Student: The target is a bacterial HTH iclR-type domain-containing protein: MSNGCVTPDGRLSDRALMLLKLLKERGKLTDTDIAELTQRPLFQVRSSLRELTNAGFLKQDGNYYLLTEKAEEAILQT

The starting binder is a nanobody, numbered sequentially along its chain: EVQLVESGGGLVQAGGSLRLFCAASGFTFRIWSMAWLRQAPGKRREWVATIKYDGETKYADSVKDRFTISRDNAKNTVSLQMNSLKPEDTAIYFCARARFVEGPLDEEGYAYWGQGTQVTVSS

In silico complex, binder last:
Amino acid sequence: MSNGCVTPDGRLSDRALMLLKLLKERGKLTDTDIAELTQRPLFQVRSSLRELTNAGFLKQDGNYYLLTEKAEEAILQT
Amino acid sequence: EVQLVESGGGLVQAGGSLRLFCAASGFTFRIWSMAWLRQAPGKRREWVATIKYDGETKYADSVKDRFTISRDNAKNTVSLQMNSLKPEDTAIYFCARARFVEGPLDEEGYAYWGQGTQVTVSS
């Protein structure tokens, strides 16, 4: 069952957008930091991070996740 | 389990100073914003000061320039230095952690898990 970070019409879900905004504020975070801050189960956070990375919104530097330019632009368009 | 333990309260004369301490455990302290709240007898609990995860601080107008909030991420502690104390500062002081990563920086945005520490300012 997909939680879906991107809706069928190509928009970011509210939850996905909130995650991107969190990363913009903090710069970089690990999956466990994100799970704690959002109060979400780690497995759900990891699923969201994988989906957003595959869609080009996130990149990794070691254990940290960071925004790509695509994500920065998506935040500005909201 | 989140635990916050306040200490350092006591009786002090007006114009005096006190330093409050909060020991935090049960969460990753460095990533959370923290605050001090206070409750005087017969009054609503009010926000006093916030220190964000990155060290940025904000203060209620009633305590600005007299109180200083600080944090030590190595020791998982929050401190409140209170100078030029007034009788109206008399209250139970509570350490609090943010409820949400993005939320109000007022009382509604914070939760307190300790019993607080009593500060009494006499003239």
């Amino acid at each position: 069952m997909s939680n879906g970070c991107v809706t069928p019409d190509g928009r970011l879900s509210d939850r996905a957008l909130m995650l991107l905004k969190l990363l913009k504020e903090r710069g970089k975070l690990t999956d466990t930091d994100i799970a704690e801050l959002t109060q979400r189960p780690l497995f759900q956070v990891r699923s969201s991070l994988r989906e957003l990375t595959n869609a080009g919104f996130l990149k990794q530097d070691g254990n940290y996740y960071l925004l790509t330019e695509k994500a920065e632009e998506a935040i500005l368009q909201t | 389990e989140v635990q916050l333990v306040e200490s350092g309260g006591g009786l002090v004369q007006a114009g005096g100073s006190l330093r409050l301490f909060c020991a935090a455990s049960g969460f990753t302290f460095r990533i959370w914003s923290m605050a001090w709240l206070r409750q005087a007898p017969g009054k609503r609990r009010e926000w006093v000061a916030t220190i964000k995860y990155d060290g940025e601080t904000k203060y209620a107008d009633s305590v600005k320039d007299r109180f200083t909030i600080s944090r030590d991420n190595a020791k998982n502690t929050v401190s409140l230095q209170m100078n030029s104390l007034k009788p109206e500062d008399t209250a139970i002081y509570f350490c609090a952690r943010a409820r949400f990563v993005e939320g109000p920086l007022d009382e509604e945005g914070y939760a307190y898990w300790g019993q607080g520490t009593q500060v009494t300012v006499s003239s």

Tutor: All structures and binding effects here come from computation, not measurement.

Student: The binder's I31, in CDR1, rests against target D33, E36 and L37 and makes a backbone hydrogen bond to target R26. Would I31N make the binder better?

Tutor: Probably not; it looks far worse. No reliable pose emerges, so new contacts are unknown. Polar asparagine likely makes a poor substitute for isoleucine's nonpolar packing.

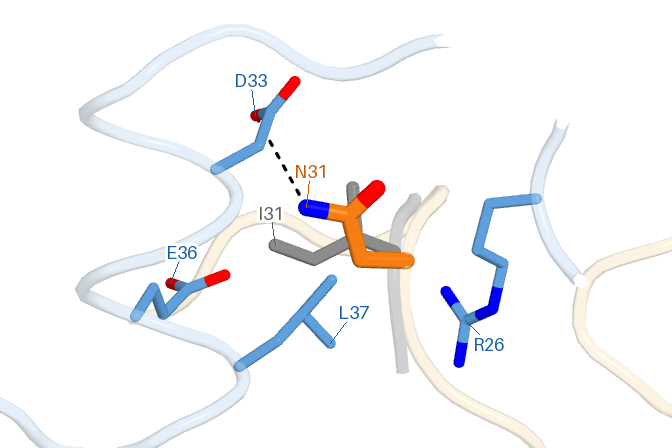
I31N is shown with the old side chain gray, the new one orange, and target R26, D33, E36 and L37 blue. The close-ups each come from a single predicted structure, whose polar contacts are dashed; the text counts only contacts that most of the models share.

Student: Next door, W32 lies against target E36 and L37 and hydrogen-bonds to E36. Does the W32Y variant bind less well than the best design so far?

Tutor: Yes, less well in the prediction, and its placement is uncertain. Tyrosine's smaller ring may not manage both the packing and the bond.

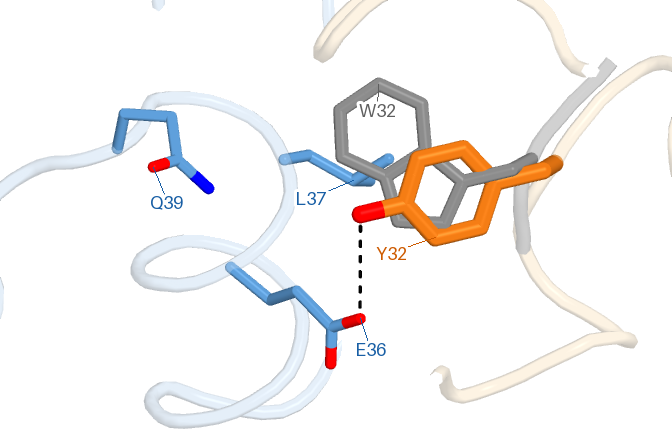
W32Y is shown with target E36, L37 and Q39.

Student: F27 in CDR1 only grazes target E36. Say we engineer in F27K. Gain, loss, or no real change?

Tutor: A large predicted loss, with no settled pose. So slight a contact doesn't explain it; perhaps the ring supports the loop's shape.

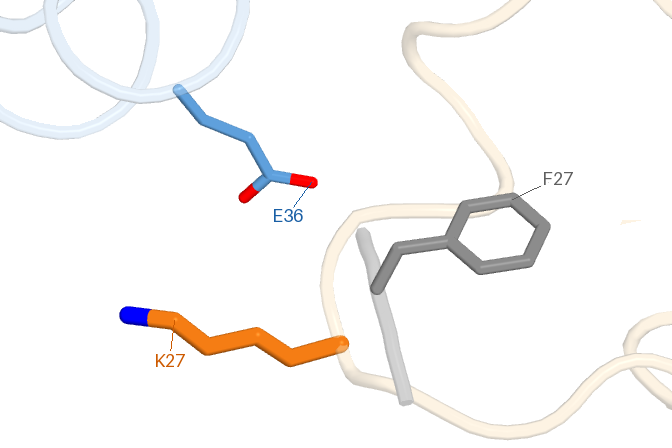
F27K is overlaid on the earlier pose beside target E36.

Student: Does I31Y, replacing the isoleucine against target D33, E36 and L37, improve binding?

Tutor: No, predicted binding is much worse, with no convincing placement. Tyrosine is probably too bulky for this spot.

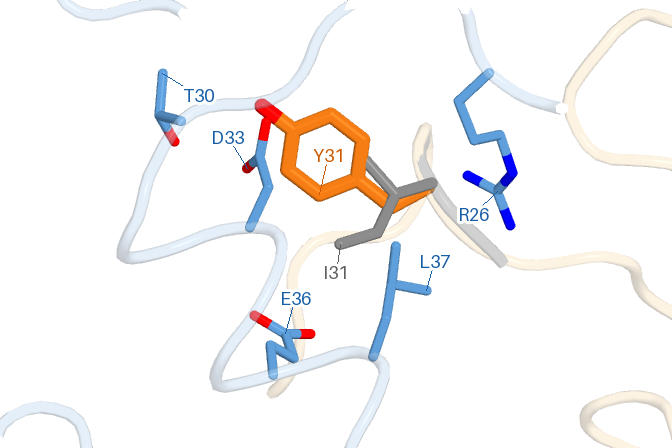
I31Y is overlaid on the earlier pose near target R26, D33, E36 and L37.

Student: T28 in CDR1 makes backbone and side-chain hydrogen bonds to target E36. Would T28D make the binder better?

Tutor: Probably not; it looks worse, and the pose is unresolved. Aspartate cannot donate a hydrogen bond as threonine's hydroxyl does, and it may repel the glutamate.

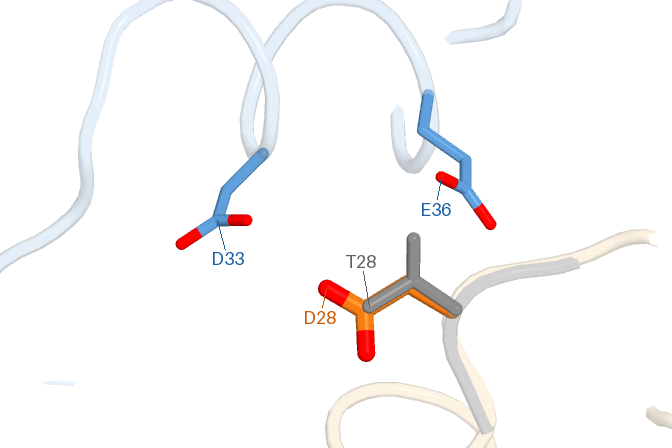
T28D is overlaid on the earlier pose near target D33 and E36.

Student: R97 in CDR3 has no lasting target contact. Does the R97N variant bind less well?

Tutor: No, about as well in the model. N97 makes no steady contact either, but the pose shifts. Binder R99 gains hydrogen bonds to target R26, L37 and Q39, while the binder loses R30's salt bridge to target D33, Y53's bond to target E25 and V101's packing against target L37. These changes may cancel out, and the start remains the best design so far.

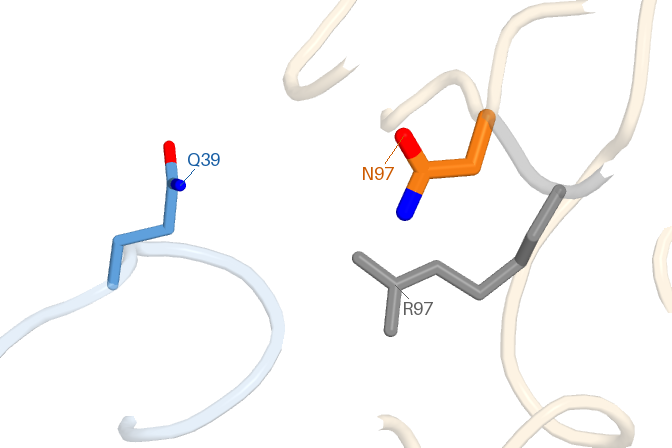
R97N is shown with target Q39.

Student: Say we put F27P into the binder, where phenylalanine brushes target E36. Gain, loss, or no real change?

Tutor: A large computed loss, without a dependable pose. Both lysine and proline fare badly here, which fits a structural role for the ring.

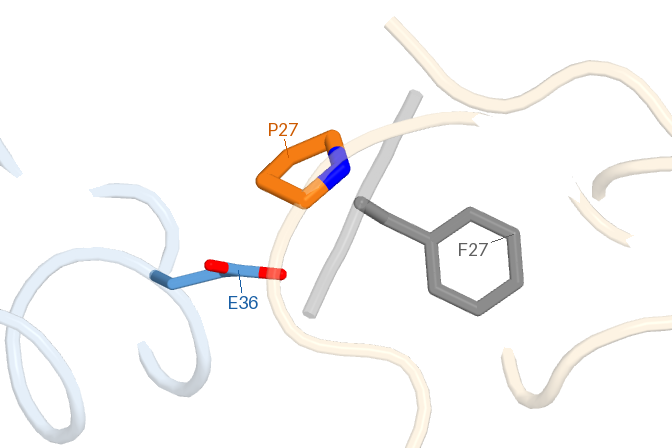
F27P is overlaid on the earlier pose beside target E36.

Student: Does W32P, replacing the ring against target E36 and L37, improve binding?

Tutor: No, it is expected to bind far worse, and its position is unclear. Proline lacks tryptophan's broad surface and hydrogen-bond donor, and may distort the loop.

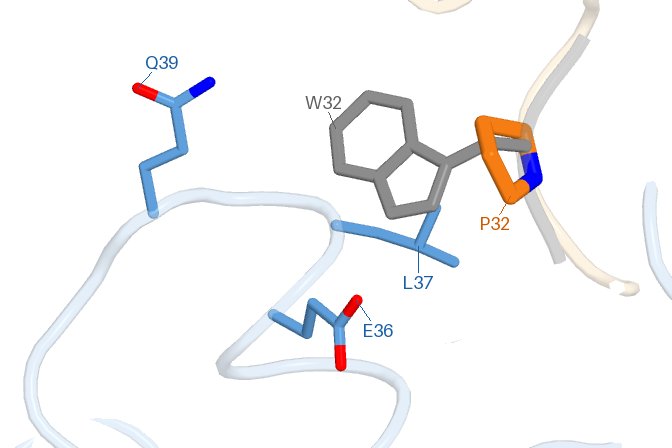
W32P is overlaid on the earlier pose near target E36, L37 and Q39.

Student: Would T28R, at the threonine bonded to target E36, make the binder better?

Tutor: Probably not; it looks worse, with no clear pose. An opposite charge is apparently not enough, perhaps because arginine is too long to reproduce threonine's close bonding.

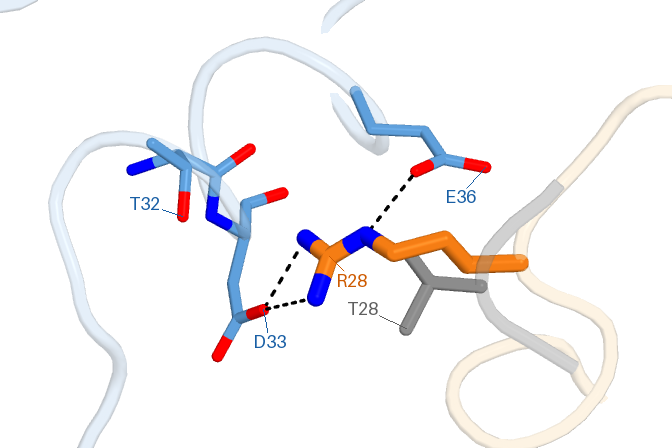
T28R is shown with target T32, D33 and E36.

Student: Does the T28Y variant, with a different hydroxyl for target E36, bind less well than the best design so far?

Tutor: Yes, far less well by prediction, and it cannot be placed reliably. The ring probably holds its hydroxyl too far out.

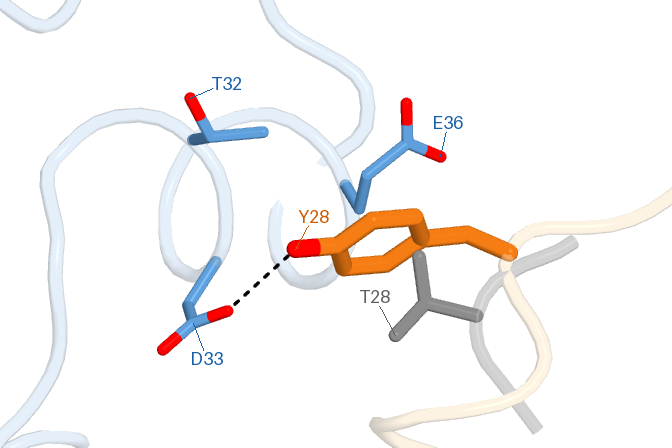
T28Y is shown with target T32, D33 and E36.

Student: Say we engineer T28N at that same partner of target E36. Gain, loss, or no real change?

Tutor: A large modelled loss, again with an uncertain pose. Even a small hydrogen-bond donor falls short, suggesting that threonine's exact shape matters.

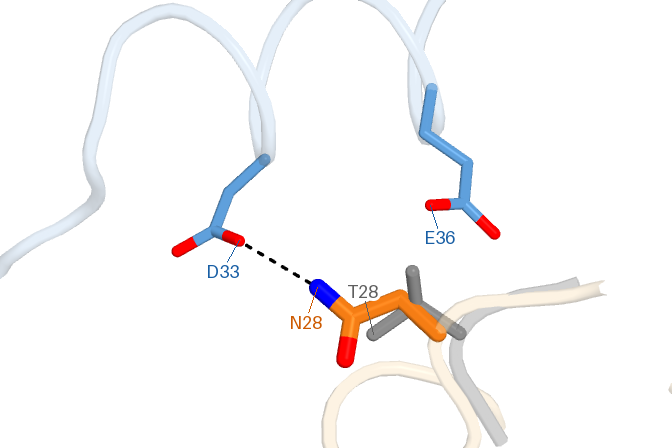
T28N is shown with target D33 and E36.

Student: R30 in CDR1 forms a salt bridge with target D33. Does R30S improve binding?

Tutor: No, predicted binding falls sharply, and no pose is trustworthy. Serine cannot form the bridge, but the R97N step loses it without a net penalty, so the bridge may be only part of the reason.

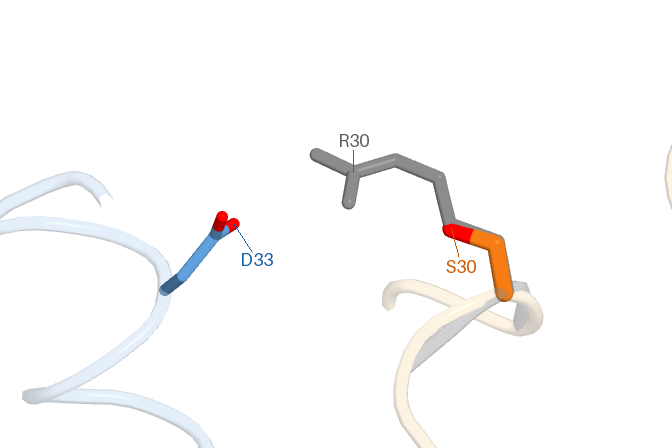
R30S is overlaid on the earlier pose beside target D33.

Student: Would W32I, at the tryptophan covering target E36 and L37, make the binder better?

Tutor: Probably not; it looks worse, and its placement is doubtful. Nonpolar character alone seems insufficient without the large ring and its hydrogen bond.

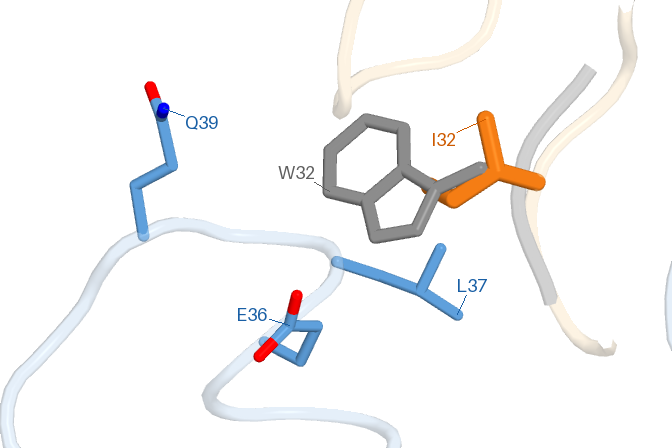
W32I is shown with target E36, L37 and Q39.

Student: That tryptophan also hydrogen-bonds to target E36. Does the W32N variant bind less well?

Tutor: Yes, much less well in the model, with no firm pose. Asparagine can donate a hydrogen bond but offers little packing surface. Tryptophan probably suits the site by supplying both.

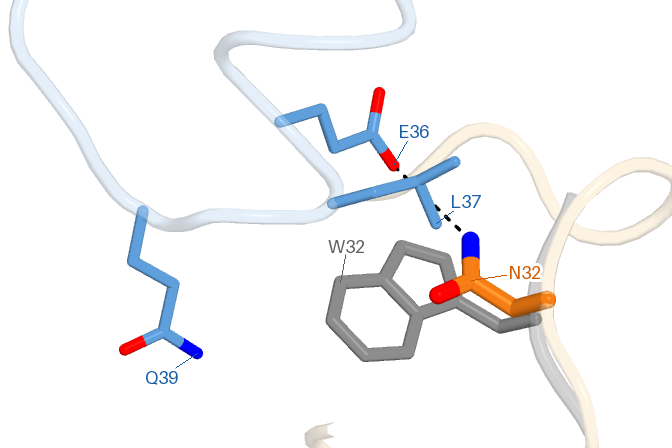
W32N is shown with target E36, L37 and Q39.

Student: Say we introduce I31E where isoleucine meets target D33, E36 and L37. Gain, loss, or no real change?

Tutor: A large predicted loss, leaving the pose undefined. Glutamate likely sacrifices nonpolar packing while bringing negative charge near two acidic residues. The start is still the best design so far.

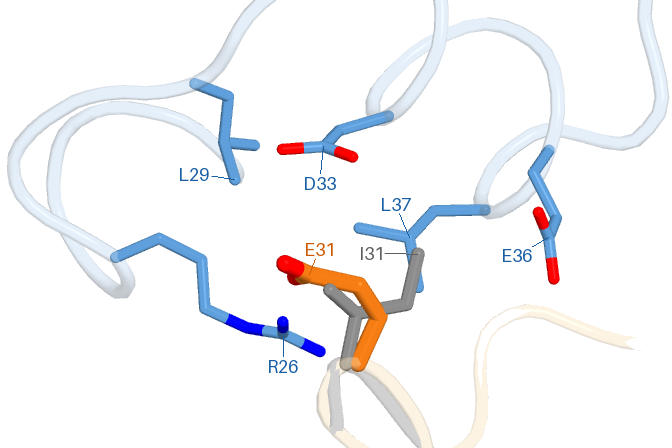
I31E is overlaid on the earlier pose near target R26, D33, E36 and L37.

Student: F100 in CDR3 has no consistent contact with the target. Does F100P improve binding?

Tutor: Yes, predicted binding improves, and the edit is carried forward. P100 sits against target L37, while binder V101 loses that contact and binder R30 loses its bridge to target D33. Proline may stiffen the loop in a shape that suits this nonpolar patch.

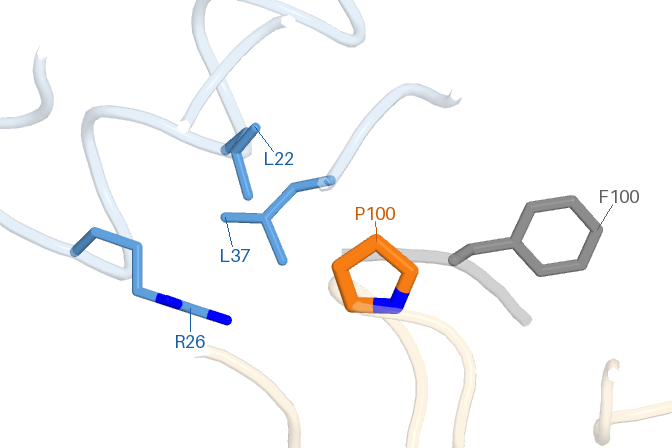
F100P is shown near target L22, R26 and L37, with the old binder overlaid on the new pose.

Student: In that design, V101 in CDR3 touches target L22. Would V101L make the binder better?

Tutor: Probably, yes, and the edit is kept. L101 contacts target K21 as well as L22. The longer side chain likely reaches more nonpolar surface on the helix, including lysine's hydrocarbon stem.

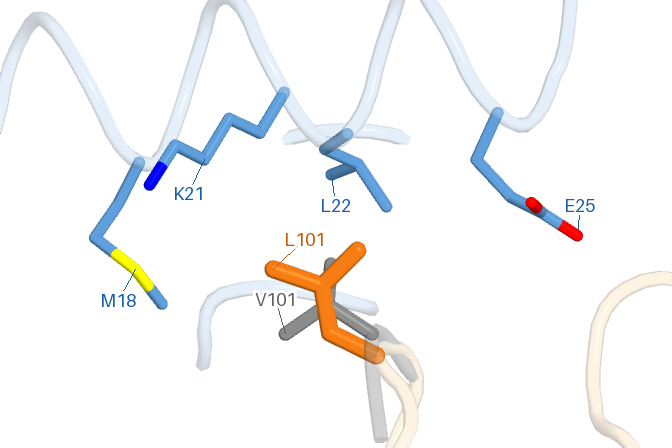
V101L is shown with target M18, K21, L22 and E25.

Student: A111 in CDR3 makes no stable target contact. Does the A111D variant bind less well than the best design so far?

Tutor: No, it is predicted to bind better, so this edit stays too. D111 has no steady contact either, but binder P100 now reaches target L22, and binder L101 reaches target E25. That glutamate loses a salt bridge with binder K52 and a hydrogen bond with binder Y53. The effect may be indirect, through the loop's position; the contacts don't settle it.

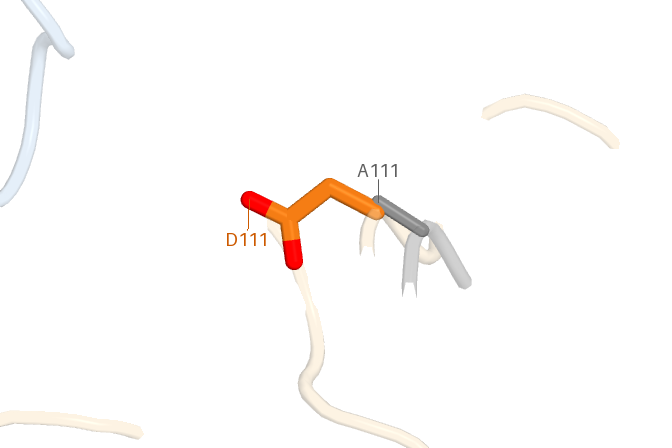
A111D is shown with no target residue near enough to draw.

Student: Y53 in CDR2 now lies against target R26 and hydrogen-bonds to the backbone of target E25. Say we engineer in Y53V. Gain, loss, or no real change?

Tutor: A large computed loss, so the edit is dropped. V53 still touches target R26 but has no hydroxyl for the bond. Binder L101 trades target E25 for M18, and binder P100 loses target L22. Tyrosine's reach and hydroxyl probably help seat this side of the interface.

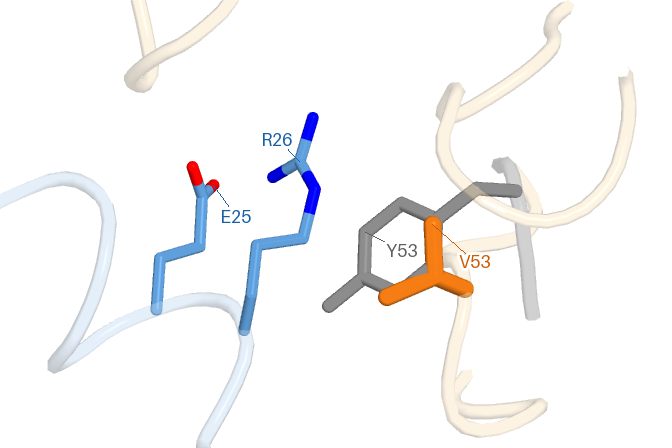
Y53V is shown with target E25 and R26.

Student: Which design is best overall?

Tutor: The one carrying F100P, V101L and A111D, which has a confidently modelled interface and is predicted to bind far better than the start: EVQLVESGGGLVQAGGSLRLFCAASGFTFRIWSMAWLRQAPGKRREWVATIKYDGETKYADSVKDRFTISRDNAKNTVSLQMNSLKPEDTAIYFCARARPLEGPLDEEGYDYWGQGTQVTVSS

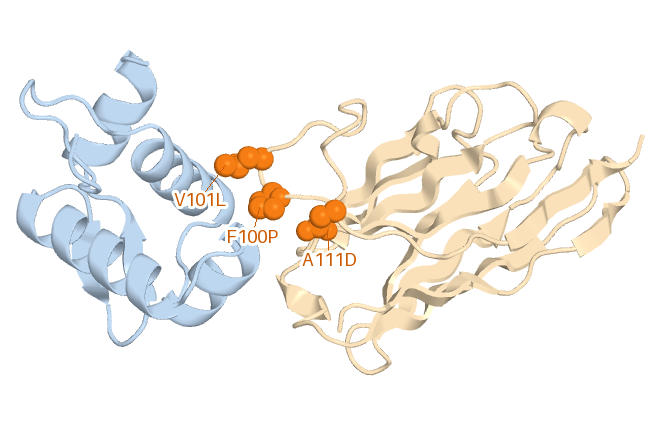
The final complex is shown with the target pale blue, the binder pale orange, and side chains that differ from the start as orange spheres.

Student: What does this target want from a binder?

Tutor: The predictions favor a CDR1 fitted closely to the helical target residues D33, E36 and L37. That means threonine at binder position 28 for short hydrogen bonds, isoleucine at 31 for compact nonpolar packing, and tryptophan at 32 for both packing and bonding. In CDR2, they favor tyrosine at 53 against target E25 and R26. In CDR3, proline at 100 covers target L22 and L37, leucine at 101 covers target K21, L22 and E25, and aspartate at 111 seems to help indirectly.

They disfavor charged or larger residues at binder position 28, polar or bulky ones at 31, and smaller ones at 32 or 53. They also favor keeping the binder's F27 and R30, even though neither is a main contact in the final design.